# Editing a nanobody against a helical site on bacterial superoxide dismutase

The site on this bacterial superoxide dismutase poses a problem of mixed chemistry. A few leucines and valines lie among lysines, glutamate and asparagines on a mostly helical surface, so a binder must cover nonpolar side chains while leaving the neighbouring charges paired or solvated.

Target sequence: MKRISMILILLASFLYSHCQIPCGIYDDNAKVKEMLQDVATIKKALNSISELSKKKDAQSYNQLIRWVNNKEAHSQNIIATISDYFLTQRVKESQKDYVQRLKEHHKVIIDAMKTKQNSDMKYANELEKSILKLVK

Starting nanobody (VHH) sequence: QVQLVESGGGLVQVGGSLRLSCVVSGSIFGPYPMGWYRQAPGKRREMVADIYSDGSAEYAGSVKGRFTISRDNAKKTSYLQMNNVKPEDTGVYYCRLVQDRSYWGQGTQVTVSS

All structures and outcomes described here come from computation, and none was measured experimentally. Residues are numbered sequentially along each chain, not by an antibody scheme. Each variant is made from, and compared with, the best design so far, called the incumbent.

## P31Y

Pro31 in the binder's CDR1, which rests against target Glu128, becomes tyrosine. The variant ranks far lower. No reliable complex emerges, so the cause is uncertain, although the large ring may not fit the loop in this form.

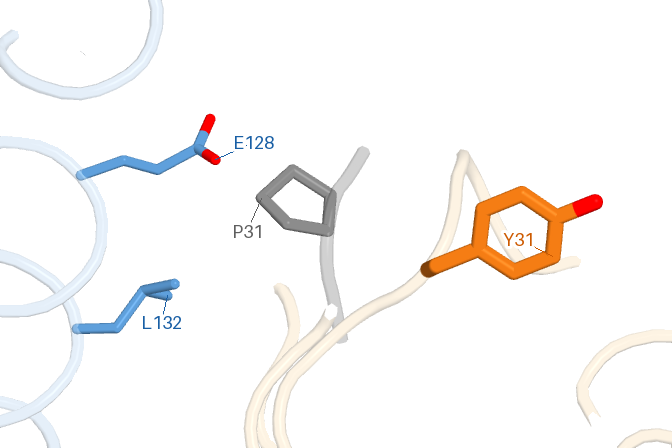
P31Y overlaid on the earlier pose near target Glu128 and Leu132, with the old side chain gray, the new one orange and target residues blue. In every panel, a dashed line is a polar contact in that particular model; only those that persist from model to model count as bonds in the text.

## Y52M/R96A

Methionine replaces binder Tyr52, which lies against target Lys129, and alanine replaces binder Arg96, which hydrogen-bonds to the backbone of target Val135. Predicted affinity decreases sharply. The binder cannot be placed with confidence, and the loss could stem from either edit or both.

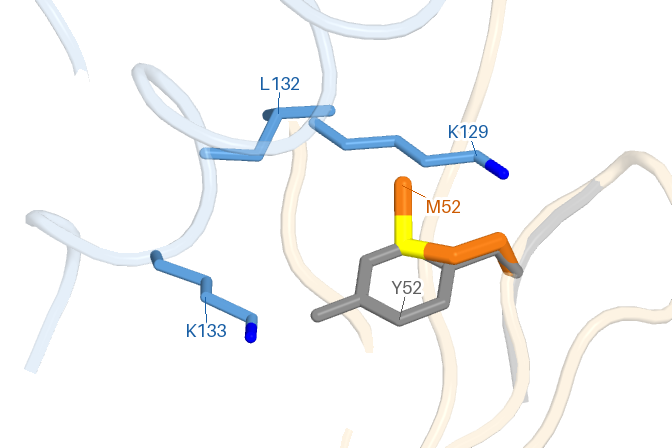
Y52M overlaid on the earlier pose, with target Lys129, Leu132 and Lys133.

## P33L

Pro33 in CDR1, in contact with target Leu132, becomes leucine. The edit is predicted to strengthen binding greatly, and this variant becomes the incumbent. The new leucine only grazes Leu132, but binder Phe29 and Pro31 now reach target Leu36, and binder Tyr52 reaches Leu132. The benefit therefore seems indirect: removing proline's backbone constraint may let neighbouring residues settle onto the target's leucines.

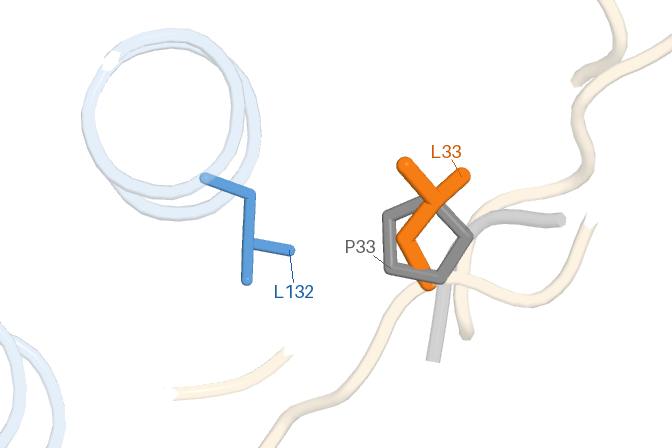
P33L beside target Leu132.

## G30P

Proline replaces binder Gly30, a CDR1 residue with no persistent target contact. The result is a predicted loss. Position 30 stays off the target, while binder Tyr32 gains contacts with target Leu36, Glu128 and Leu132. In exchange, binder Phe29 leaves target Lys33 and Leu36, and binder Pro31 also leaves Leu36. The loop appears to rearrange at a cost that the new packing does not repay.

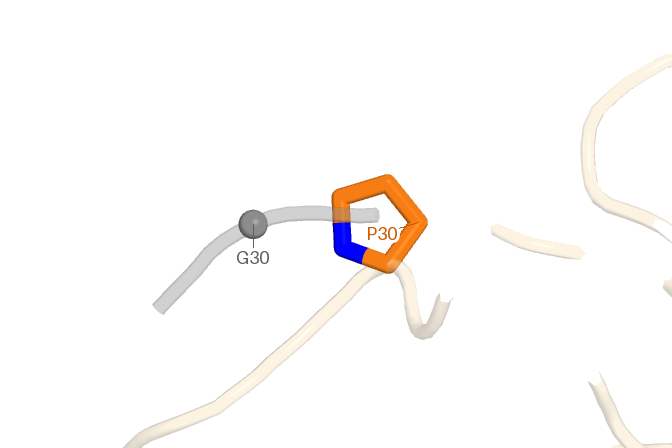
G30P with the old binder overlaid on the new pose and no target residue near enough to draw.

## F29L

Binder Phe29, which covers target Lys33 and Leu36, becomes leucine. This variant is a poorer predicted binder. Leu29 finds no lasting partner, binder Pro31 loses target Leu36, and binder Tyr52 loses target Leu132. In this arrangement of CDR1, the ring's reach probably helps to seat the surrounding interface.

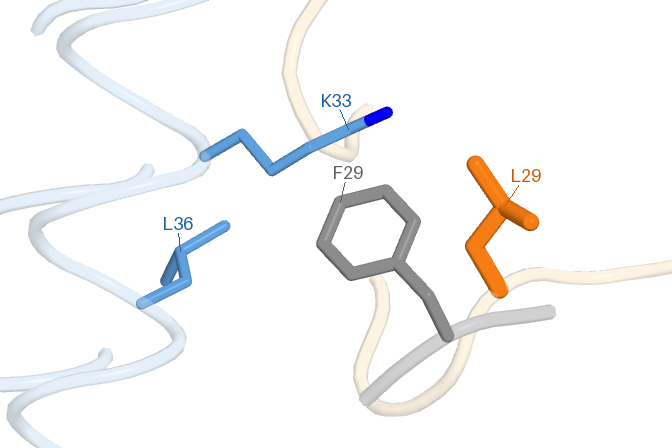
F29L with target Lys33 and Leu36.

## Y52M/R101Y

Binder Tyr52, now against target Lys129 and Leu132, becomes methionine, and binder Arg101, against target Asn29, becomes tyrosine. Predicted affinity decreases. Both new side chains keep those partners, and Met52 adds target Glu128. However, Lys129 loses its salt bridge to binder Asp54 and its hydrogen bond to binder Ser56, pairing with binder Glu58 instead, while Asp54 meets target Asn125. This disturbed polar network may explain the loss, but neither edit is isolated.

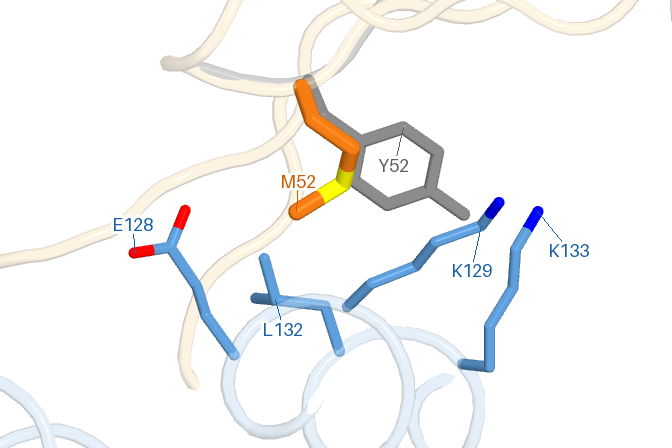
Y52M with target Glu128, Lys129, Leu132 and Lys133.

## Y52T

Threonine takes the place of binder Tyr52, the CDR2 ring spanning target Lys129 and Leu132. The variant ranks lower. Thr52 retains only Lys129, and the binder loses the Asp54 salt bridge to that lysine, the Ser53 hydrogen bond to target Glu128 and the Phe29 contact with target Leu36. Binder Asp50 and Glu58 form new salt bridges to target Lys133 and Lys129, respectively, and binder Val98 meets Leu132, but these apparently do not compensate.

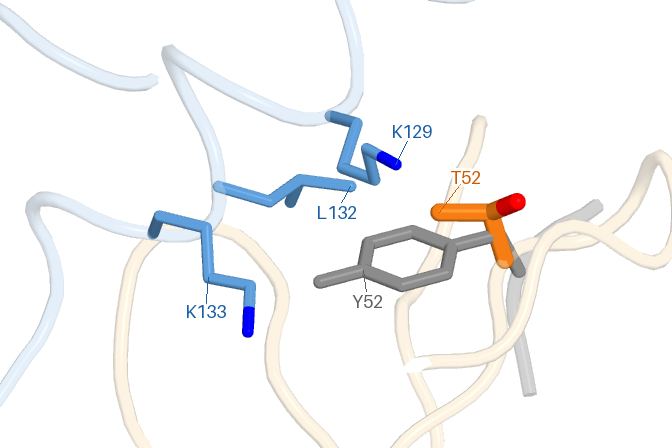
Y52T with target Lys129, Leu132 and Lys133.

## G30P/P31L

Binder Gly30, which has no stable target partner, becomes proline, while binder Pro31, which touches target Leu36 and Glu128, becomes leucine. The pair gives a predicted gain and joins P33L in the incumbent. Neither new residue holds a target contact. As with G30P alone, binder Tyr32 moves onto target Leu36, Glu128 and Leu132 while binder Phe29 withdraws.

Because G30P alone ranks lower, P31L makes the difference when Pro30 is present, although its effect alone is unknown. The contacts do not explain the gain. One possibility is that the loop presents Tyr32 with less strain when it avoids two consecutive prolines.

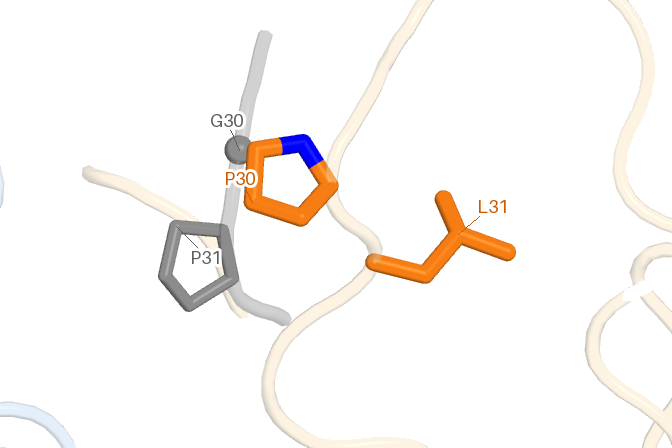
G30P/P31L with the old binder overlaid on the new pose and no target residue near enough to draw.

## V98I

Val98 in the binder's CDR3, which sits against target Val135, becomes isoleucine. The edit is predicted to weaken binding. Ile98 keeps Val135, and binder Leu33 gains packing against target Leu132, so the contacts offer no clear explanation.

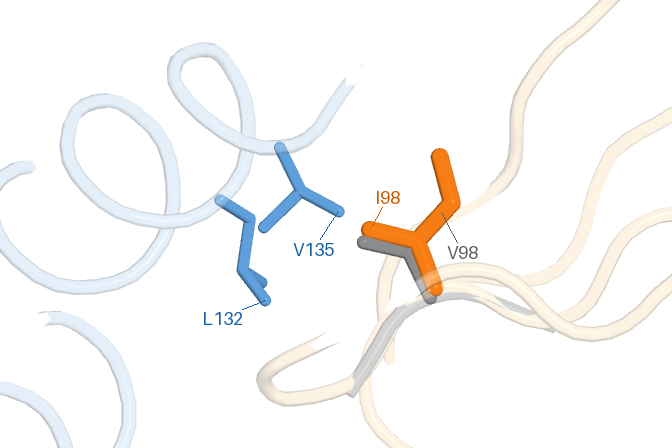
V98I with target Leu132 and Val135.

## Y52R/R101K

Arginine replaces binder Tyr52 over target Lys129 and Leu132, and lysine replaces binder Arg101 beside target Asn29. A large predicted loss follows, with no dependable pose. A positive charge at position 52 could be repelled by target Lys129 and Lys133, although a contribution from R101K cannot be excluded.

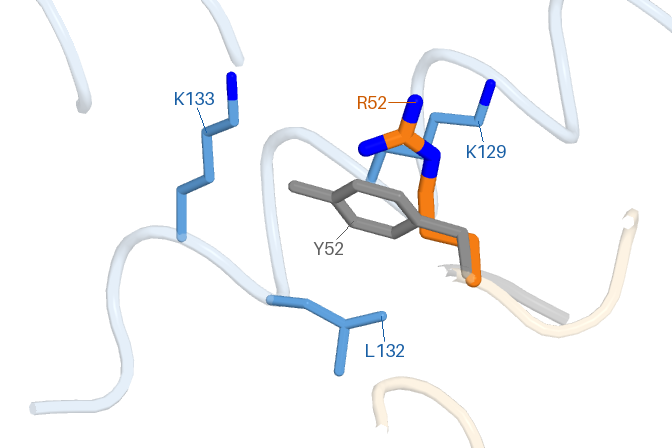
Y52R overlaid on the earlier pose, with target Lys129, Leu132 and Lys133.

## S102G

Binder Ser102, which hydrogen-bonds to the backbone of target Lys136, becomes glycine. Predicted affinity decreases. Gly102 lacks that bond and merely brushes target Val135. Binder Asp100 also loses target Val32, though binder Phe29 regains target Lys33. The missing hydroxyl and a more flexible backbone may both loosen CDR3.

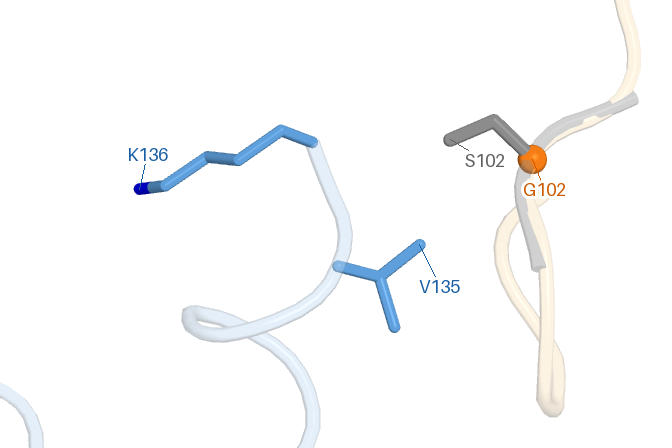
S102G with target Val135 and Lys136.

## Y52S/V98M

Binder Tyr52, on target Lys129 and Leu132, becomes serine, and binder Val98, on target Val135, becomes methionine. The combination ranks lower. Ser52 makes no sustained contact, and Met98 only skims Leu132. Binder Asp54 and Ser56 release Lys129, while binder Asp50 pairs with target Lys129 and Lys133 and binder Leu33 meets Leu132. Reduced packing at either edited position could outweigh the new salt bridges.

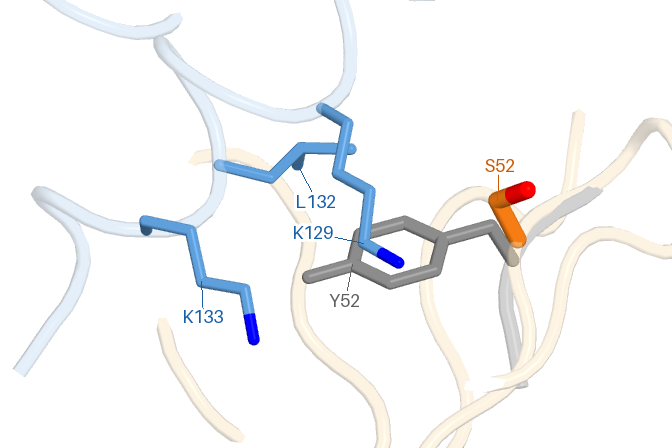
Y52S with target Lys129, Leu132 and Lys133.

## Y32N

Asparagine replaces binder Tyr32, which lies across target Leu36, Glu128 and Leu132. The variant is a far poorer predicted binder. Asn32 hydrogen-bonds to Glu128 and still touches Leu132, but no longer reaches Leu36. A small polar group seems an inadequate substitute for a ring that covers both leucines.

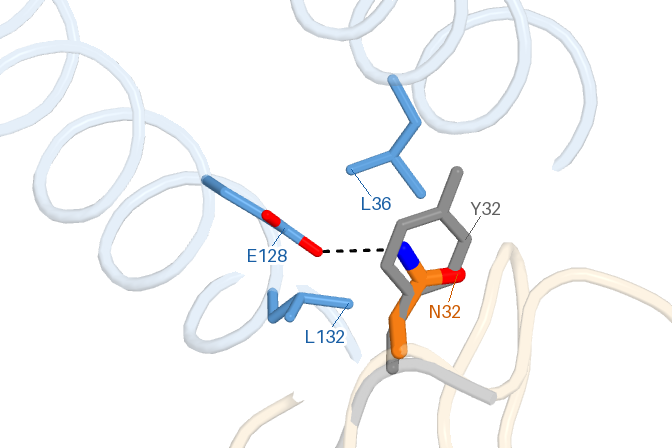
Y32N with target Leu36, Glu128 and Leu132.

## L33P

Binder Leu33, in only marginal contact with target Leu132, reverts to the starting proline. Predicted affinity decreases steeply, and no pose can be trusted. Together with the earlier P33L result, this suggests that position 33 acts through the shape of CDR1, so that a residue with little direct contact can still matter greatly.

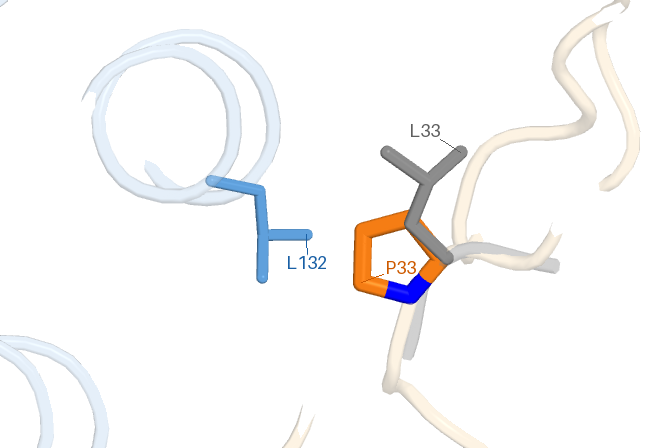
L33P overlaid on the earlier pose, with target Leu132.

## R96Y/D100L

Binder Arg96, which hydrogen-bonds to the backbone of target Val135 and Lys136, becomes tyrosine. Binder Asp100, set against target Asn29, Val32 and Lys33, becomes leucine. Together the edits are predicted to weaken binding severely, and the complex is left without a reliable model. Tyrosine probably cannot reproduce arginine's hydrogen bonds, and leucine removes a negative charge near a lysine, but the two effects cannot be separated.

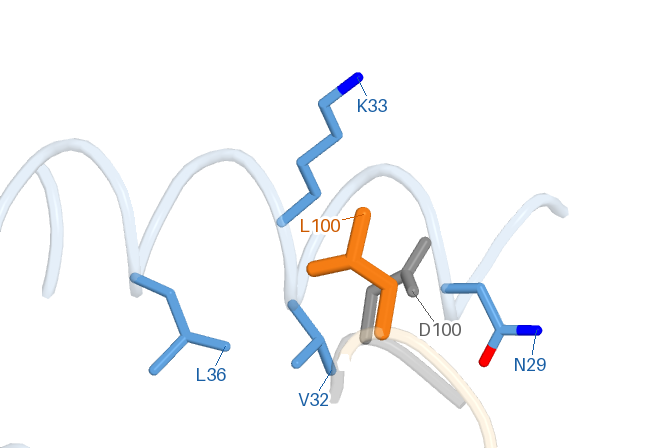
D100L with target Asn29, Val32, Lys33 and Leu36.

## S53D/V98L

Aspartate replaces binder Ser53, a hydrogen-bond partner of target Glu128, and leucine replaces binder Val98 next to target Val135. The outcome is a predicted loss. Asp53 puts a negative charge close to Glu128. Leu98 touches both target Leu132 and Val135, but binder Arg96 loses its bonds to the target backbone and binder Glu58 loses its salt bridge to target Lys133. Charge repulsion, crowding in CDR3 or both may be responsible.

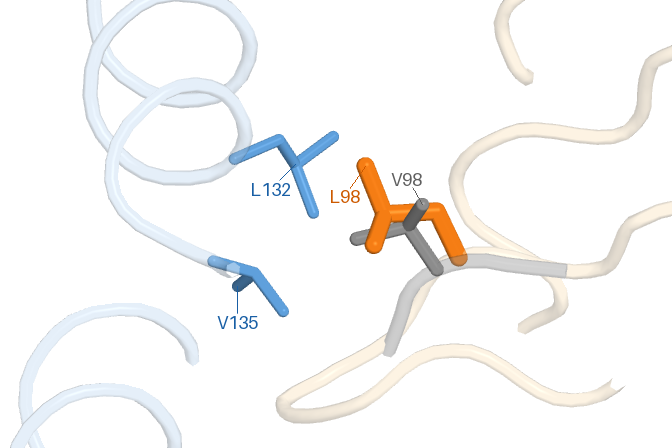
V98L with target Leu132 and Val135.

## S56E

Ser56 in the binder's CDR2, hydrogen-bonded to target Lys129, becomes glutamate. Predicted affinity is essentially unchanged, and the incumbent stays. Glu56 lies along Lys129 and forms a salt bridge with it, but also approaches target Glu126. The attraction and repulsion may roughly cancel.

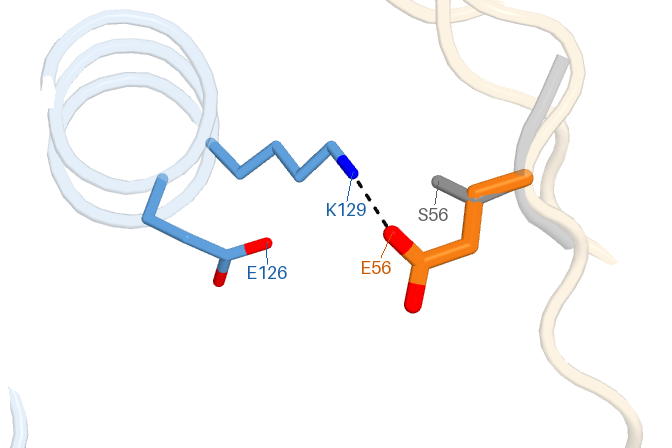
S56E with target Glu126 and Lys129.

## Y52L

Leucine replaces binder Tyr52 at its contact with target Lys129 and Leu132. This variant ranks much lower. Leu52 touches only Lys129, binder Asp54 and Ser56 lose their bonds to that lysine, and binder Arg96 loses its bond to the backbone of target Lys136. Hydrophobicity alone appears insufficient here, and the tyrosine may also hold Lys129 in position for its polar partners.

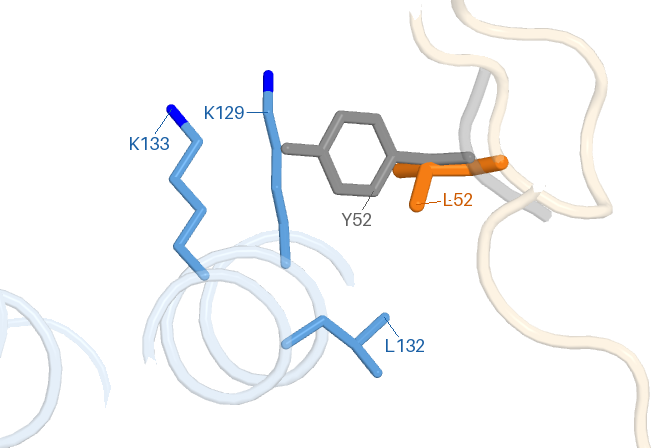
Y52L with target Lys129, Leu132 and Lys133.

## G30P/P31L/P33L and what the target wants

The best design overall carries G30P/P31L/P33L. It ranks far higher than the starting nanobody, and its interface is predicted with confidence.

Final sequence: QVQLVESGGGLVQVGGSLRLSCVVSGSIFPLYLMGWYRQAPGKRREMVADIYSDGSAEYAGSVKGRFTISRDNAKKTSYLQMNNVKPEDTGVYYCRLVQDRSYWGQGTQVTVSS

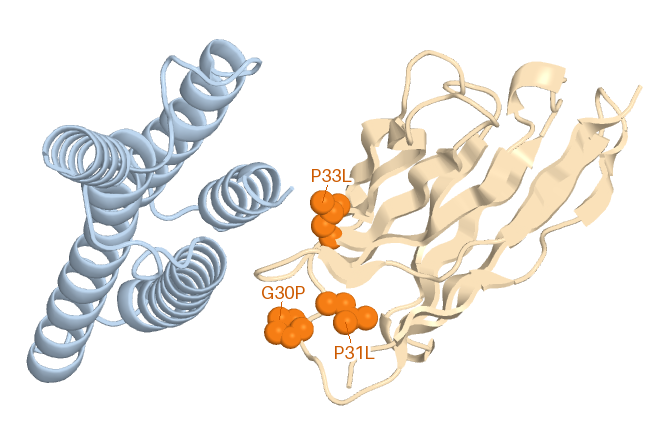
The final complex, with the target pale blue, the binder pale orange and the side chains that differ from the start as orange spheres.

The predictions favor two aromatic side chains over the target's nonpolar patch: binder Tyr32 across Leu36, Glu128 and Leu132, and binder Tyr52 across Lys129 and Leu132. In CDR1 they favor Leu33, along with Pro30 when it is paired with Leu31. These three residues make little target contact and probably serve to shape the loop.

Around this core, the favored binder has complementary polar groups. In CDR2, Asp54 and Ser56 engage target Lys129, Glu58 pairs with target Lys133, and neutral Ser53 bonds to target Glu128. Glutamate at binder position 56 is tolerated without predicted benefit. In CDR3, Arg96 and Ser102 hydrogen-bond to the target's terminal backbone, compact Val98 meets target Val135, and Asp100 and Arg101 lie against the helix bearing target Asn29. Support for binder Ser53, Arg96, Asp100 and Arg101 comes from paired edits, and for Asp54 and Glu58 from modelled contacts alone.

The predictions argue against proline at binder position 33, glycine at 102, larger side chains at 98 and every tested replacement of the two tyrosines. Tyrosine at 31 also fares badly in the starting loop. More tentatively, they disfavor a positive charge facing the target's lysines or a negative one beside its Glu128. Added contacts do not by themselves bring a predicted gain, particularly when they displace the aromatic packing or the polar network around target Lys129.